# A nanobody against the helices of a tetratricopeptide repeat-like protein

A lone methionine lies in the helical site studied here, its flexible, sulfur-containing side chain sharing the surface with leucines, a tyrosine, acidic residues and glutamines. It belongs to the target, a tetratricopeptide repeat-like domain-containing protein from Oscillatoriophycideae. The binder was a nanobody of 118 residues. All structures and effects on binding were computed rather than measured.

Target sequence: MDKYQNSSRKRFQQIITWASIVAFLGSTLYGAISTINHALTQPSPNAAVSPESQRQAQAQGYEVVLQREPENQAALEGLALTRLQMNSANAAIAPLEKLVKLYPERQDYKSMLEQIKQQGE

Starting nanobody: QVQLQESGGGLVQPGGSLRLSCAASGSILSIITIGWYRQVPGKERELVATINLLGKTKFADSARGRFTISRGNAKNTVYLQMNNLKPEDTAVYYCWSLGFGSGPPDTWGQGTQVTVSS

Structure prediction before any mutation:
């Protein structure tokens, strides 16, 4: 077994598991954030888990999906919303522009994009 | 889905003040913009004030300088403080929200009557 293949697969599985757990917890109480073999940042409520670190990992999960499925609507929506929650409104512009292009009938996409662009003036 | 409940309407004399409240419940994390429209019978609903998730506000010219809009922190409530009310402010005031994502695009409250007369 190639050691490098095992390592890469393990990290990919950890990212997917983390993203799935965060999405699942959107409707449940805090404290169910699981420790995946990221051992450094996620053992318990008193660990160095921060909302910013959690949102950054969530955004990375959507970015991984978009590498394979660049027009995945749910991933584009999730990335835009997560970046807005990270107070990175400018970083939400690209996924929103793609959503407006793919779904020109969606007034919510257009409205959010316009509001963000007007704030940048 | 988001549900909106207005309160705080009523009868007030010219120059008086009212504070409208809109309580949002349901999938509130997807709310991009929330605020108030008003409607006089026989006319279309018109914007009064909105506030988005970034805190940016928008006001109709008729409201600017007399009305303020604010968002309660963890309570998911929006307030419209209306000062120096005039008879032309008489209308049904509707809370309105714009959601983001797969849910319904926008949501309206049931409306609350504001009447400004002596």
């Amino acid at each position: 077994m190639d050691k490098y293949q095992n390592s890469s697969r393990k990290r990919f599985q950890q990212i997917i598991t983390w993203a799935s757990i965060v999405a699942f917890l959107g409707s449940t109480l805090y404290g169910a954030i699981s420790t995946i073999n990221h051992a450094l940042t996620q053992p318990s409520p008193n660990a160095a888990v921060s909302p910013e670190s959690q949102r950054q990992a969530q955004a990375q999960g959507y970015e991984v999906v978009l590498q394979r499925e660049p027009e995945n609507q749910a991933a584009l929506e999730g990335l835009a919303l997560t970046r807005l929650q990270m107070n990175s409104a400018n970083a939400a512009i690209a996924p929103l522009e793609k959503l407006v292009k793919l779904y020109p009938e969606r007034q919510d996409y257009k409205s959010m994009l316009e509001q963000i662009k007007q704030q940048g003036e | 889905q988001v549900q909106l409940q207005e309160s705080g309407g009523g009868l007030v004399q010219p120059g008086g003040s009212l504070r409208l409240s809109c309580a949002a419940s349901g999938s509130i994390l997807s709310i991009i913009t929330i605020g108030w429209y008003r409607q006089v019978p026989g006319k279309e609903r018109e914007l009064v004030a909105t506030i988005n998730l970034l805190g940016k506000t928008k006001f109709a010219d008729s409201a600017r300088g007399r009305f303020t809009i604010s968002r309660g922190n963890a309570k998911n409530t929006v307030y419209l403080q209306m000062n120096n009310l005039k008879p032309e402010d008489t209308a049904v005031y509707y809370c309105w929200s714009l959601g983001f994502g797969s849910g319904p695009p926008d949501t309206w409250g049931q409306g609350t009557q504001v009447t400004v007369s002596s």

Numbering runs sequentially along each chain and follows no antibody scheme. In the starting model, all three of the nanobody's binding loops met the target. In CDR1, Ile32 lay against target Met112 and Thr33 hydrogen-bonded to target Gln115. In CDR2, Asn52 bonded to the same glutamine, while Leu53 and Leu54 rested on the helices. CDR3 contributed the ring of Phe100 and the backbone of Gly101. This design was the first running best.

## Trial 1: G99Y

G99Y added a large aromatic side chain to CDR3, where Gly99 had only grazed target Asp108. With this mutation, the predicted association seemed to hold, and the running best was unchanged.

Tyr99 also made little contact with Asp108. The pose shifted, bringing binder Leu29, Ile32 and Asn52 against target Gln85, Asp108 and Gln115, respectively, but these additions gave no clear advantage.

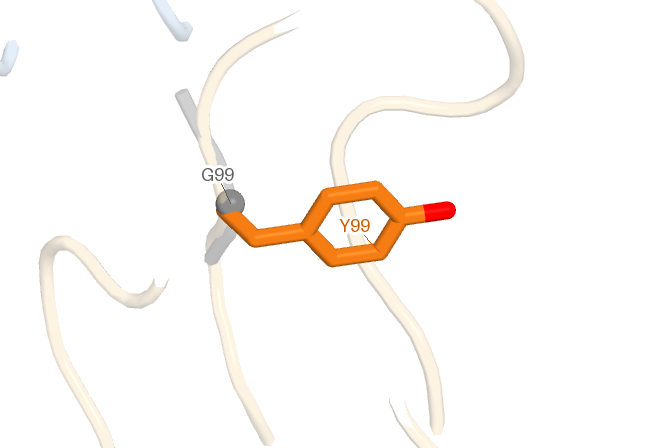
G99Y, with the old binder laid onto the new pose, the old side chain gray and the new one orange; target residues, blue in the close-ups, are too distant to be drawn here. In every panel, a dashed line is a polar contact in that particular model; the text counts only contacts that most of the models share.

## Trial 2: I32L+F100N+G101Y

I32L+F100N+G101Y altered CDR1 and CDR3 together. Binder Ile32 had touched target Met112; Phe100 had sat among target Glu77, Leu81, Leu96, Tyr109 and Met112; and the Gly101 backbone had bonded to target Arg106 and Asp108. The computed effect on binding was negative, and the mutations were dropped.

The variant could not be placed reliably. A small amide probably suited the leucine-lined pocket poorly, although any of the mutations could have contributed.

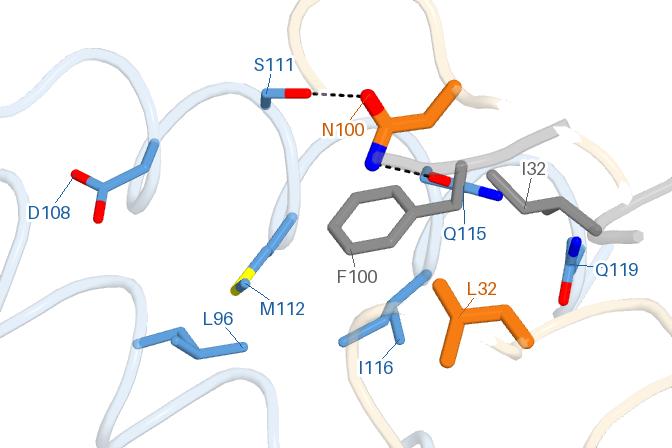
F100N and I32L, with target residues including Leu96, Asp108, Met112 and Gln115.

## Trial 3: G101D

G101D introduced an acid in CDR3, where the glycine backbone had hydrogen-bonded to target Arg106 and Asp108. Under this mutation, the interface was predicted to become weaker, so glycine stayed.

No dependable pose emerged. Aspartate could in principle pair with the arginine, but repulsion from target Asp108 and Glu77, or simply the presence of a side chain, may have disturbed the backbone's close approach.

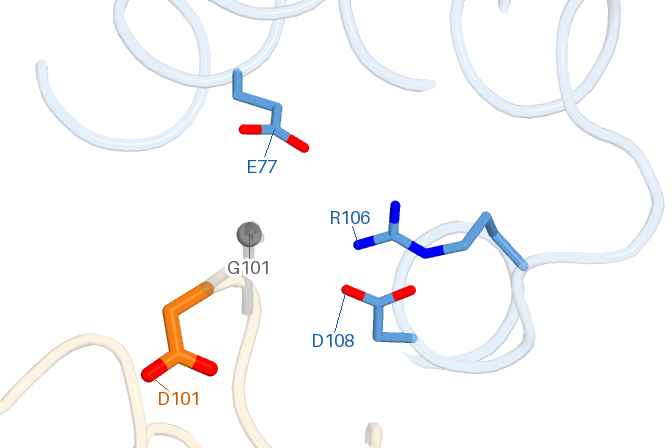
G101D, with target Glu77, Arg106 and Asp108.

## Trial 4: T33N+L53R+L54I

T33N+L53R+L54I changed CDR1 and CDR2. Binder Thr33 had bonded to target Gln115, while Leu53 and Leu54 had rested on target Leu84 and Gln119, respectively. With these mutations, the modelled association seemed to improve, and the variant became the running best.

Asn33 kept the hydrogen bond. Arg53 lay along target Met112 and Gln115, forming a backbone hydrogen bond with the latter, and Ile54 reached target Gln118 as well as Gln119. Binder Leu29, Ile32 and Asn52 gained the same packing seen in trial 1. A closer fit around Gln115 plausibly helped, since arginine's long stem can cover nonpolar atoms while its tip tolerates polar surroundings, but no single mutation could be credited.

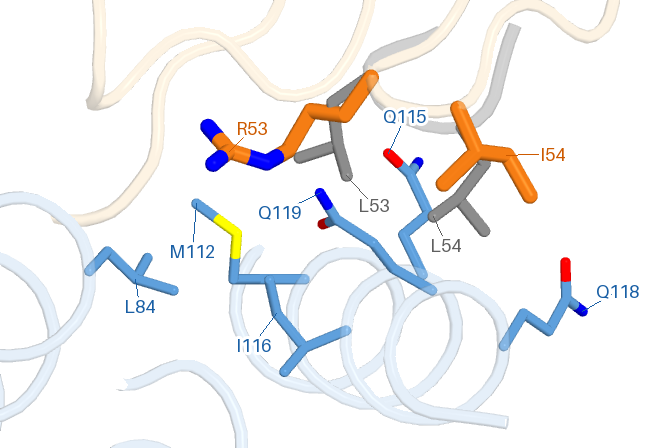
L53R and L54I, with target Leu84, Met112, Gln115, Ile116, Gln118 and Gln119.

## Trial 5: G101Y

G101Y placed a bulky, uncharged ring at CDR3 Gly101, whose backbone bonded to target Asp108 in the running best. The predicted effect on binding was strongly negative, and the mutation was discarded.

The model found no convincing arrangement for the complex. Because both aspartate and tyrosine had fared badly here, crowding or the loss of glycine's backbone freedom was a likelier explanation than charge alone.

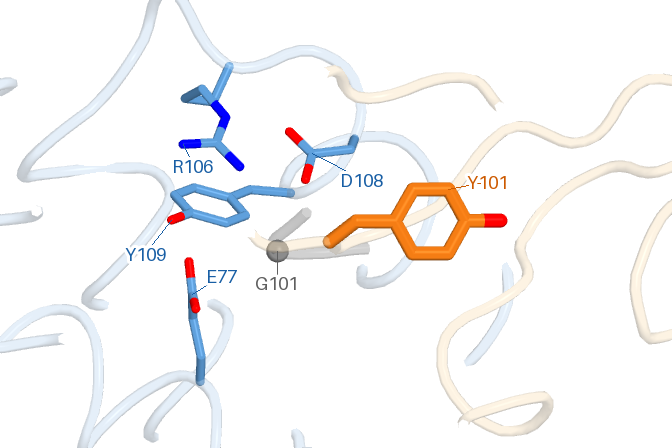
G101Y, with target Glu77, Arg106, Asp108 and Tyr109.

## Trial 6: L29V

L29V shortened a CDR1 side chain that had leaned on target Gln85. The interface was computed to become stronger, and Val29 was carried forward.

Valine touched target Leu84 as well as Gln85, and binder Ile32 gained a backbone hydrogen bond with target Gln115. Replacing leucine may have let the loop settle more comfortably against the helices.

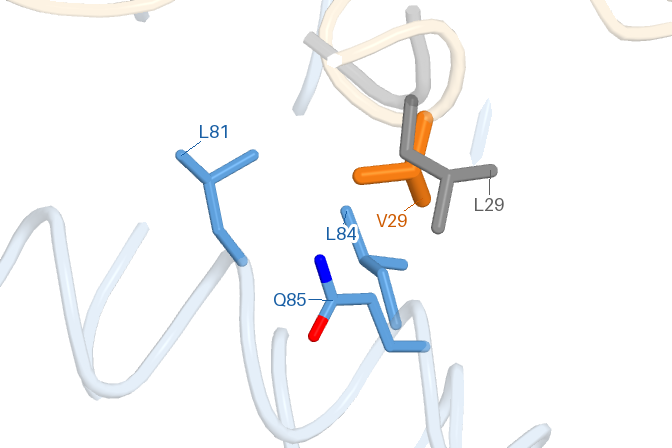
L29V, with target Leu81, Leu84 and Gln85.

## Trial 7: F100A

F100A removed the CDR3 ring that had nestled among target Glu77, Ala80, Leu81, Leu96, Leu99, Tyr109 and Met112. The predicted association deteriorated sharply, and Phe100 was retained.

The variant's placement was too uncertain to assign contacts. Alanine's methyl group presumably left most of this largely hydrophobic pocket empty.

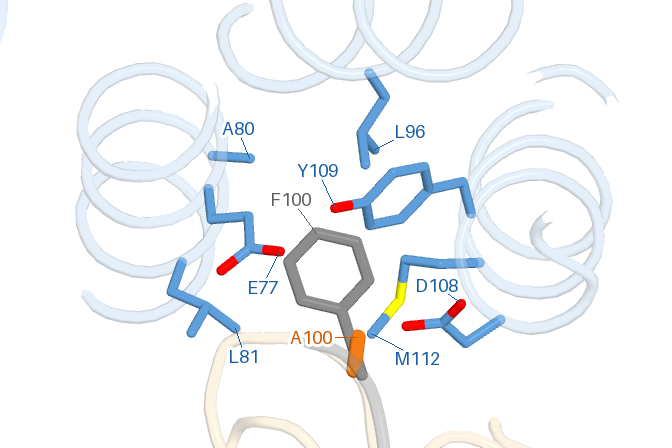
F100A, with target residues including Ala80, Leu81, Leu96, Tyr109 and Met112.

## Trial 8: N33M

N33M exchanged a short amide for a longer, nonpolar chain in CDR1, where Asn33 now only brushed target Gln115. The modelled effect on binding was severely negative, and the running best stood.

No reliable pose was obtained, and so faint a contact did not explain the size of the loss. Threonine and asparagine had both hydrogen-bonded to Gln115 in earlier models, which suggested a position suited to small polar groups.

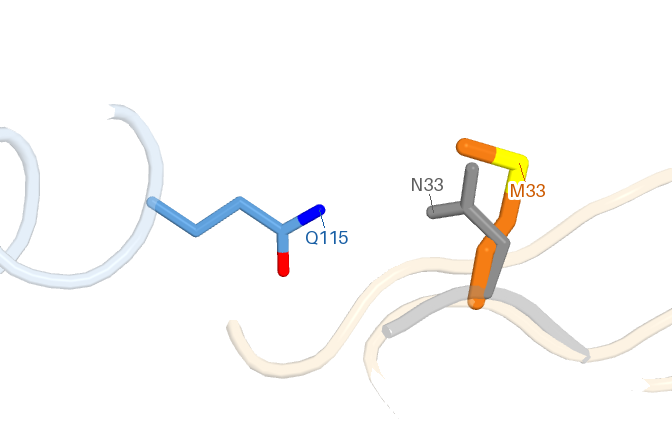
N33M, with target Gln115.

## Trial 9: V29W

V29W put the largest aromatic side chain where binder Val29 had met target Leu84 and Gln85. The interface was predicted to become neither appreciably stronger nor weaker, so valine remained.

Trp29 kept the contact with Gln85 but lost that with Leu84. The position apparently had room to spare, and touching Leu84 was unlikely to be the whole reason for valine's earlier gain.

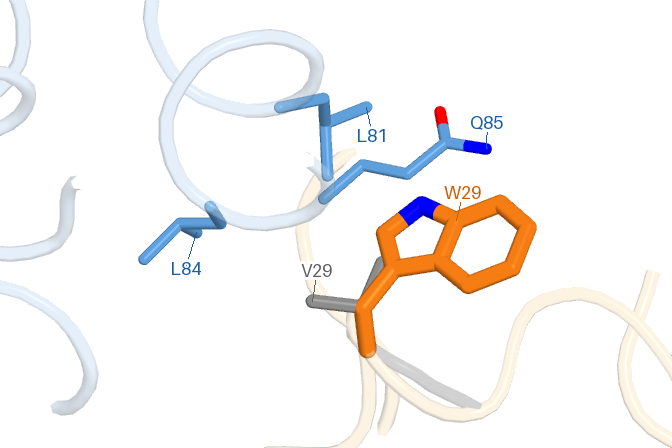
V29W, with target Leu81, Leu84 and Gln85.

## Trial 10: F100L

F100L substituted an aliphatic chain for the binder ring held between the target's leucines, Glu77, Ala80, Tyr109 and Met112. With leucine, the computed association seemed to deteriorate greatly, and the mutation was set aside.

The complex had no trustworthy geometry. Hydrophobic character alone appeared insufficient, and the pocket probably required the reach and flat face of a phenyl ring.

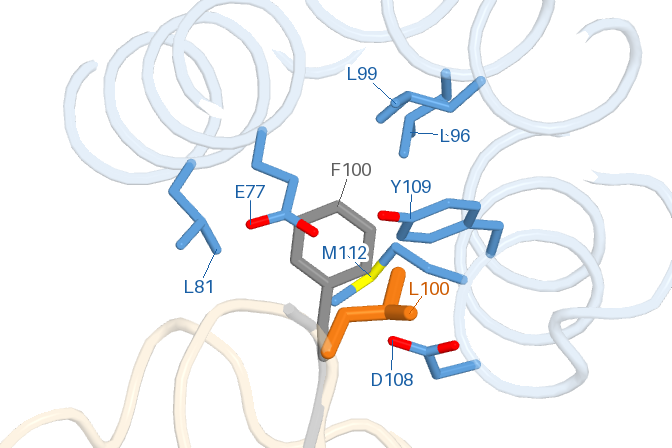
F100L, with target residues including Leu81, Leu96, Leu99, Tyr109 and Met112.

## Trial 11: I32Y+N52D+I54T

I32Y+N52D+I54T changed binder residues surrounding target Gln115. Ile32 had made a backbone hydrogen bond with it while touching target Asp108, Ser111 and Met112. Asn52 and Ile54 had both rested against it, the latter extending to target Gln118 and Gln119. The expected effect on binding was strongly negative, and none of the mutations was kept.

The new contacts could not be established. Added bulk at position 32, a charge at 52 and reduced nonpolar surface at 54 were all possible causes.

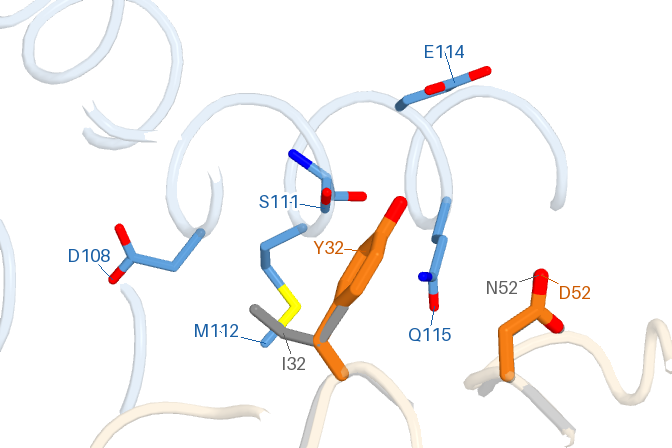
I32Y and N52D, with target Asp108, Ser111, Met112, Glu114 and Gln115.

## Trial 12: V29I

V29I added one carbon to the CDR1 valine lying against target Leu84 and Gln85. Under this mutation, the modelled interface stayed about as strong, and the running best kept Val29.

Ile29 touched the same residues, so the extra carbon apparently added little. Valine, isoleucine and tryptophan had now performed similarly, and the contacts left unexplained why leucine had done less well.

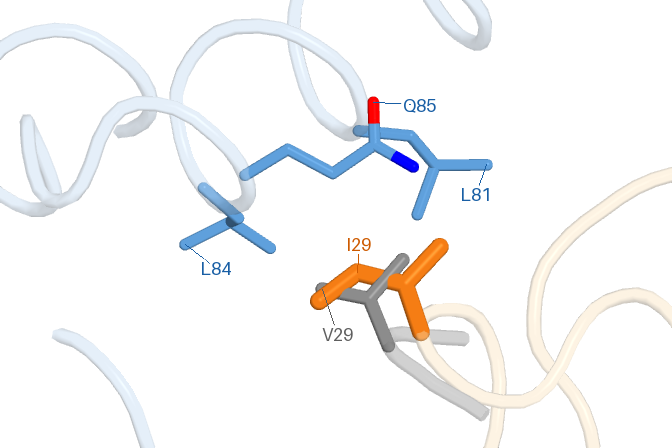
V29I, with target Leu81, Leu84 and Gln85.

## Trial 13: I32V+N52S+G101S

I32V+N52S+G101S made a small substitution in each loop. Binder Ile32 had contacted target Asp108, Ser111, Met112 and Gln115; Asn52 had adjoined target Gln115; and the Gly101 backbone had bonded to target Arg106 and Asp108. The predicted association worsened greatly, and the set was rejected.

The model could not settle on a pose. Serine at 101 may have shared the difficulty of other side chains there, but trimming positions 32 and 52 could also have cost packing.

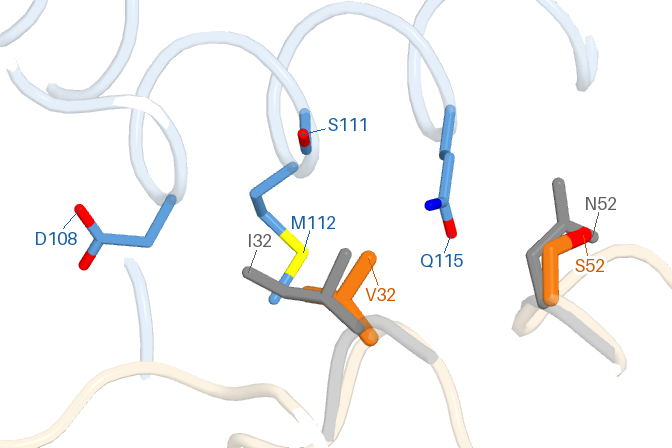
I32V and N52S, with target Asp108, Ser111, Met112 and Gln115.

## Trial 14: G99T

G99T gave a small, branched side chain to CDR3 Gly99, which had scarcely reached target Asp108. The computed effect on binding was positive, and Thr99 entered the running best.

Threonine's contact with Asp108 was just as marginal, so the contacts did not explain the gain. Branching next to the backbone may have steadied the loop beside binder Phe100 in a way that tyrosine, tried in the starting design, had not.

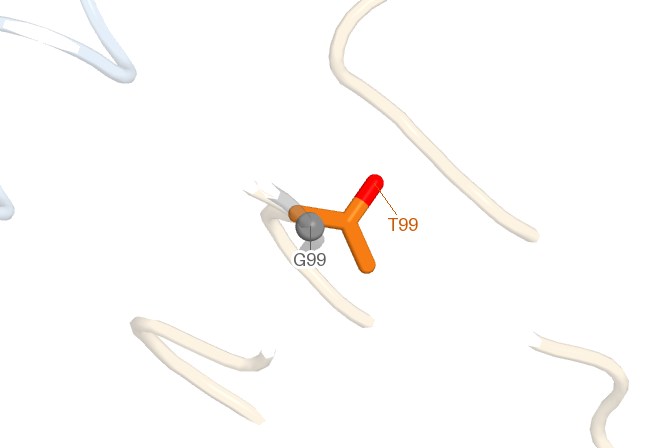
G99T, with no target residue close enough to be drawn.

## Trial 15: N52T+F100P+G101D

N52T+F100P+G101D altered CDR2 and CDR3. Binder Asn52 had lain against target Gln115, Phe100 had filled the leucine-lined pocket, and the Gly101 backbone had bonded to target Asp108. The interface was predicted to become far weaker, and the mutations were not adopted.

No credible pose resulted. Proline probably filled the pocket poorly while constraining the loop, and G101D had already been unfavorable alone, but the individual effects could not be separated.

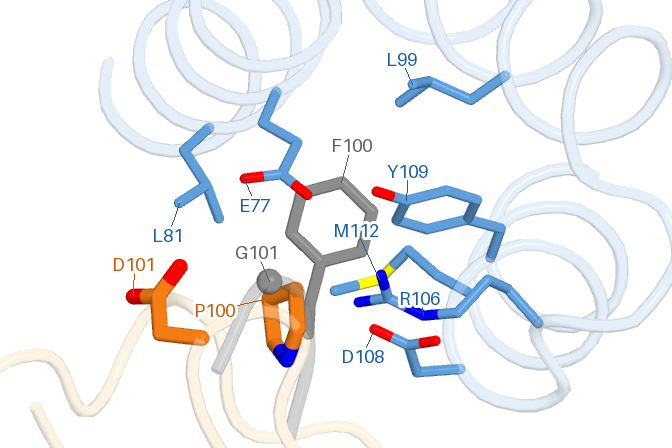
F100P and G101D, with target residues including Glu77, Leu81, Arg106, Asp108 and Tyr109.

## Trial 16: F100T

F100T put a short, hydroxyl-bearing side chain where binder Phe100 had touched target Glu77, Leu81, Leu96, Leu99, Tyr109 and Met112. With threonine, the modelled association seemed to deteriorate steeply, and phenylalanine stayed.

The binder's position was again uncertain. Threonine was probably too short to span the pocket, whose leucine side chains offered no partner for a hydroxyl.

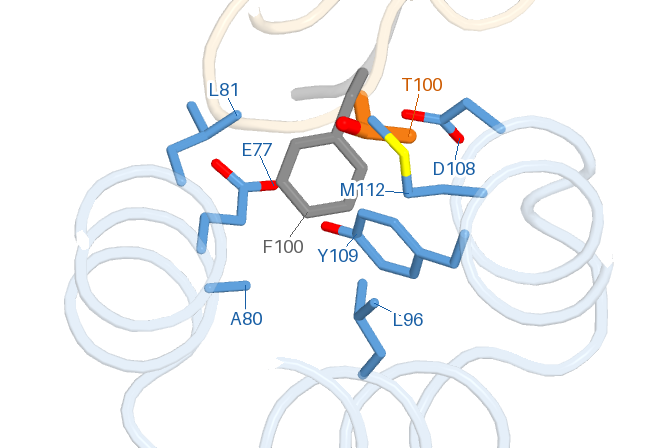
F100T, with target residues including Glu77, Leu81, Leu96, Tyr109 and Met112.

## Trial 17: F100Y

F100Y added a hydroxyl to the tip of the binder ring seated among the target's leucines, Glu77, Tyr109 and Met112. The predicted effect on binding was strongly negative, and the running best was unchanged.

There was no reliable pose to inspect. Since the ring was preserved, the hydroxyl probably either clashed with the pocket or faced burial without a hydrogen-bond partner.

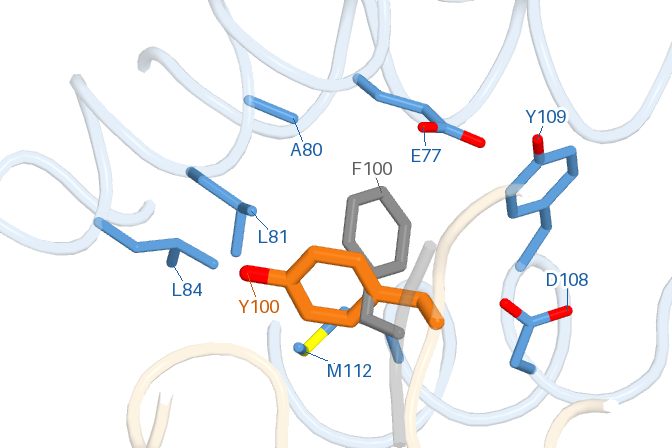
F100Y, with target residues including Glu77, Ala80, Leu81, Leu84, Tyr109 and Met112.

## The resulting design

The best design overall came from trial 14 and carried L29V+T33N+L53R+L54I+G99T. Its predicted binding was far better than that of the starting nanobody, although the interface was modelled with only moderate confidence.

Final nanobody: QVQLQESGGGLVQPGGSLRLSCAASGSIVSIINIGWYRQVPGKERELVATINRIGKTKFADSARGRFTISRGNAKNTVYLQMNNLKPEDTAVYYCWSLTFGSGPPDTWGQGTQVTVSS

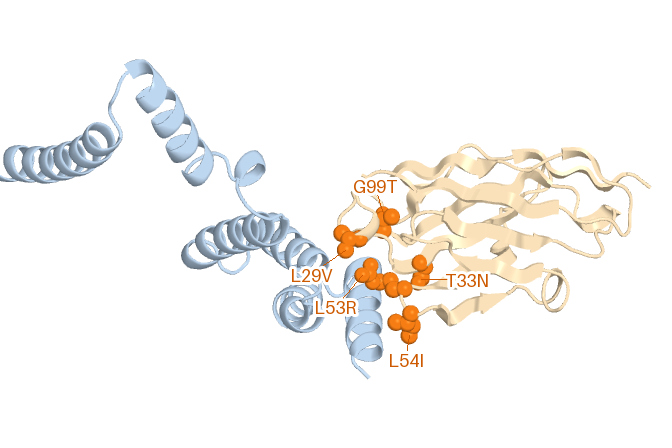
The whole final complex, with the target pale blue, the binder pale orange and the side chains that differ from the start shown as orange spheres.

## What this target wants from a binder

Above all, the predictions favored phenylalanine at binder position 100, in the pocket formed by target Glu77, Leu81, Leu96, Leu99, Tyr109 and Met112. Even leucine and tyrosine were poor substitutes. Beside it they favored glycine at 101, with its backbone bonded to target Asp108, a residue also contacted by binder Ile32, Leu98 and Pro105. Threonine was preferred to glycine at 99, perhaps for its effect on loop shape.

A second cluster of contacts centred on target Met112 and Gln115. Here the favored binder combined aliphatic Ile32, the short polar residues Asn33 and Asn52, the long chain of Arg53, and Ile54 reaching target Gln118 and Gln119. Except at position 33, these preferences rested on mutations made in groups. Position 29 was more permissive, with valine preferred to leucine and roughly matched by isoleucine and tryptophan.

The predictions argued against replacing Phe100, adding a side chain at 101 or putting a long nonpolar residue such as methionine at 33, and they suggested caution in changing Ile32 and Asn52.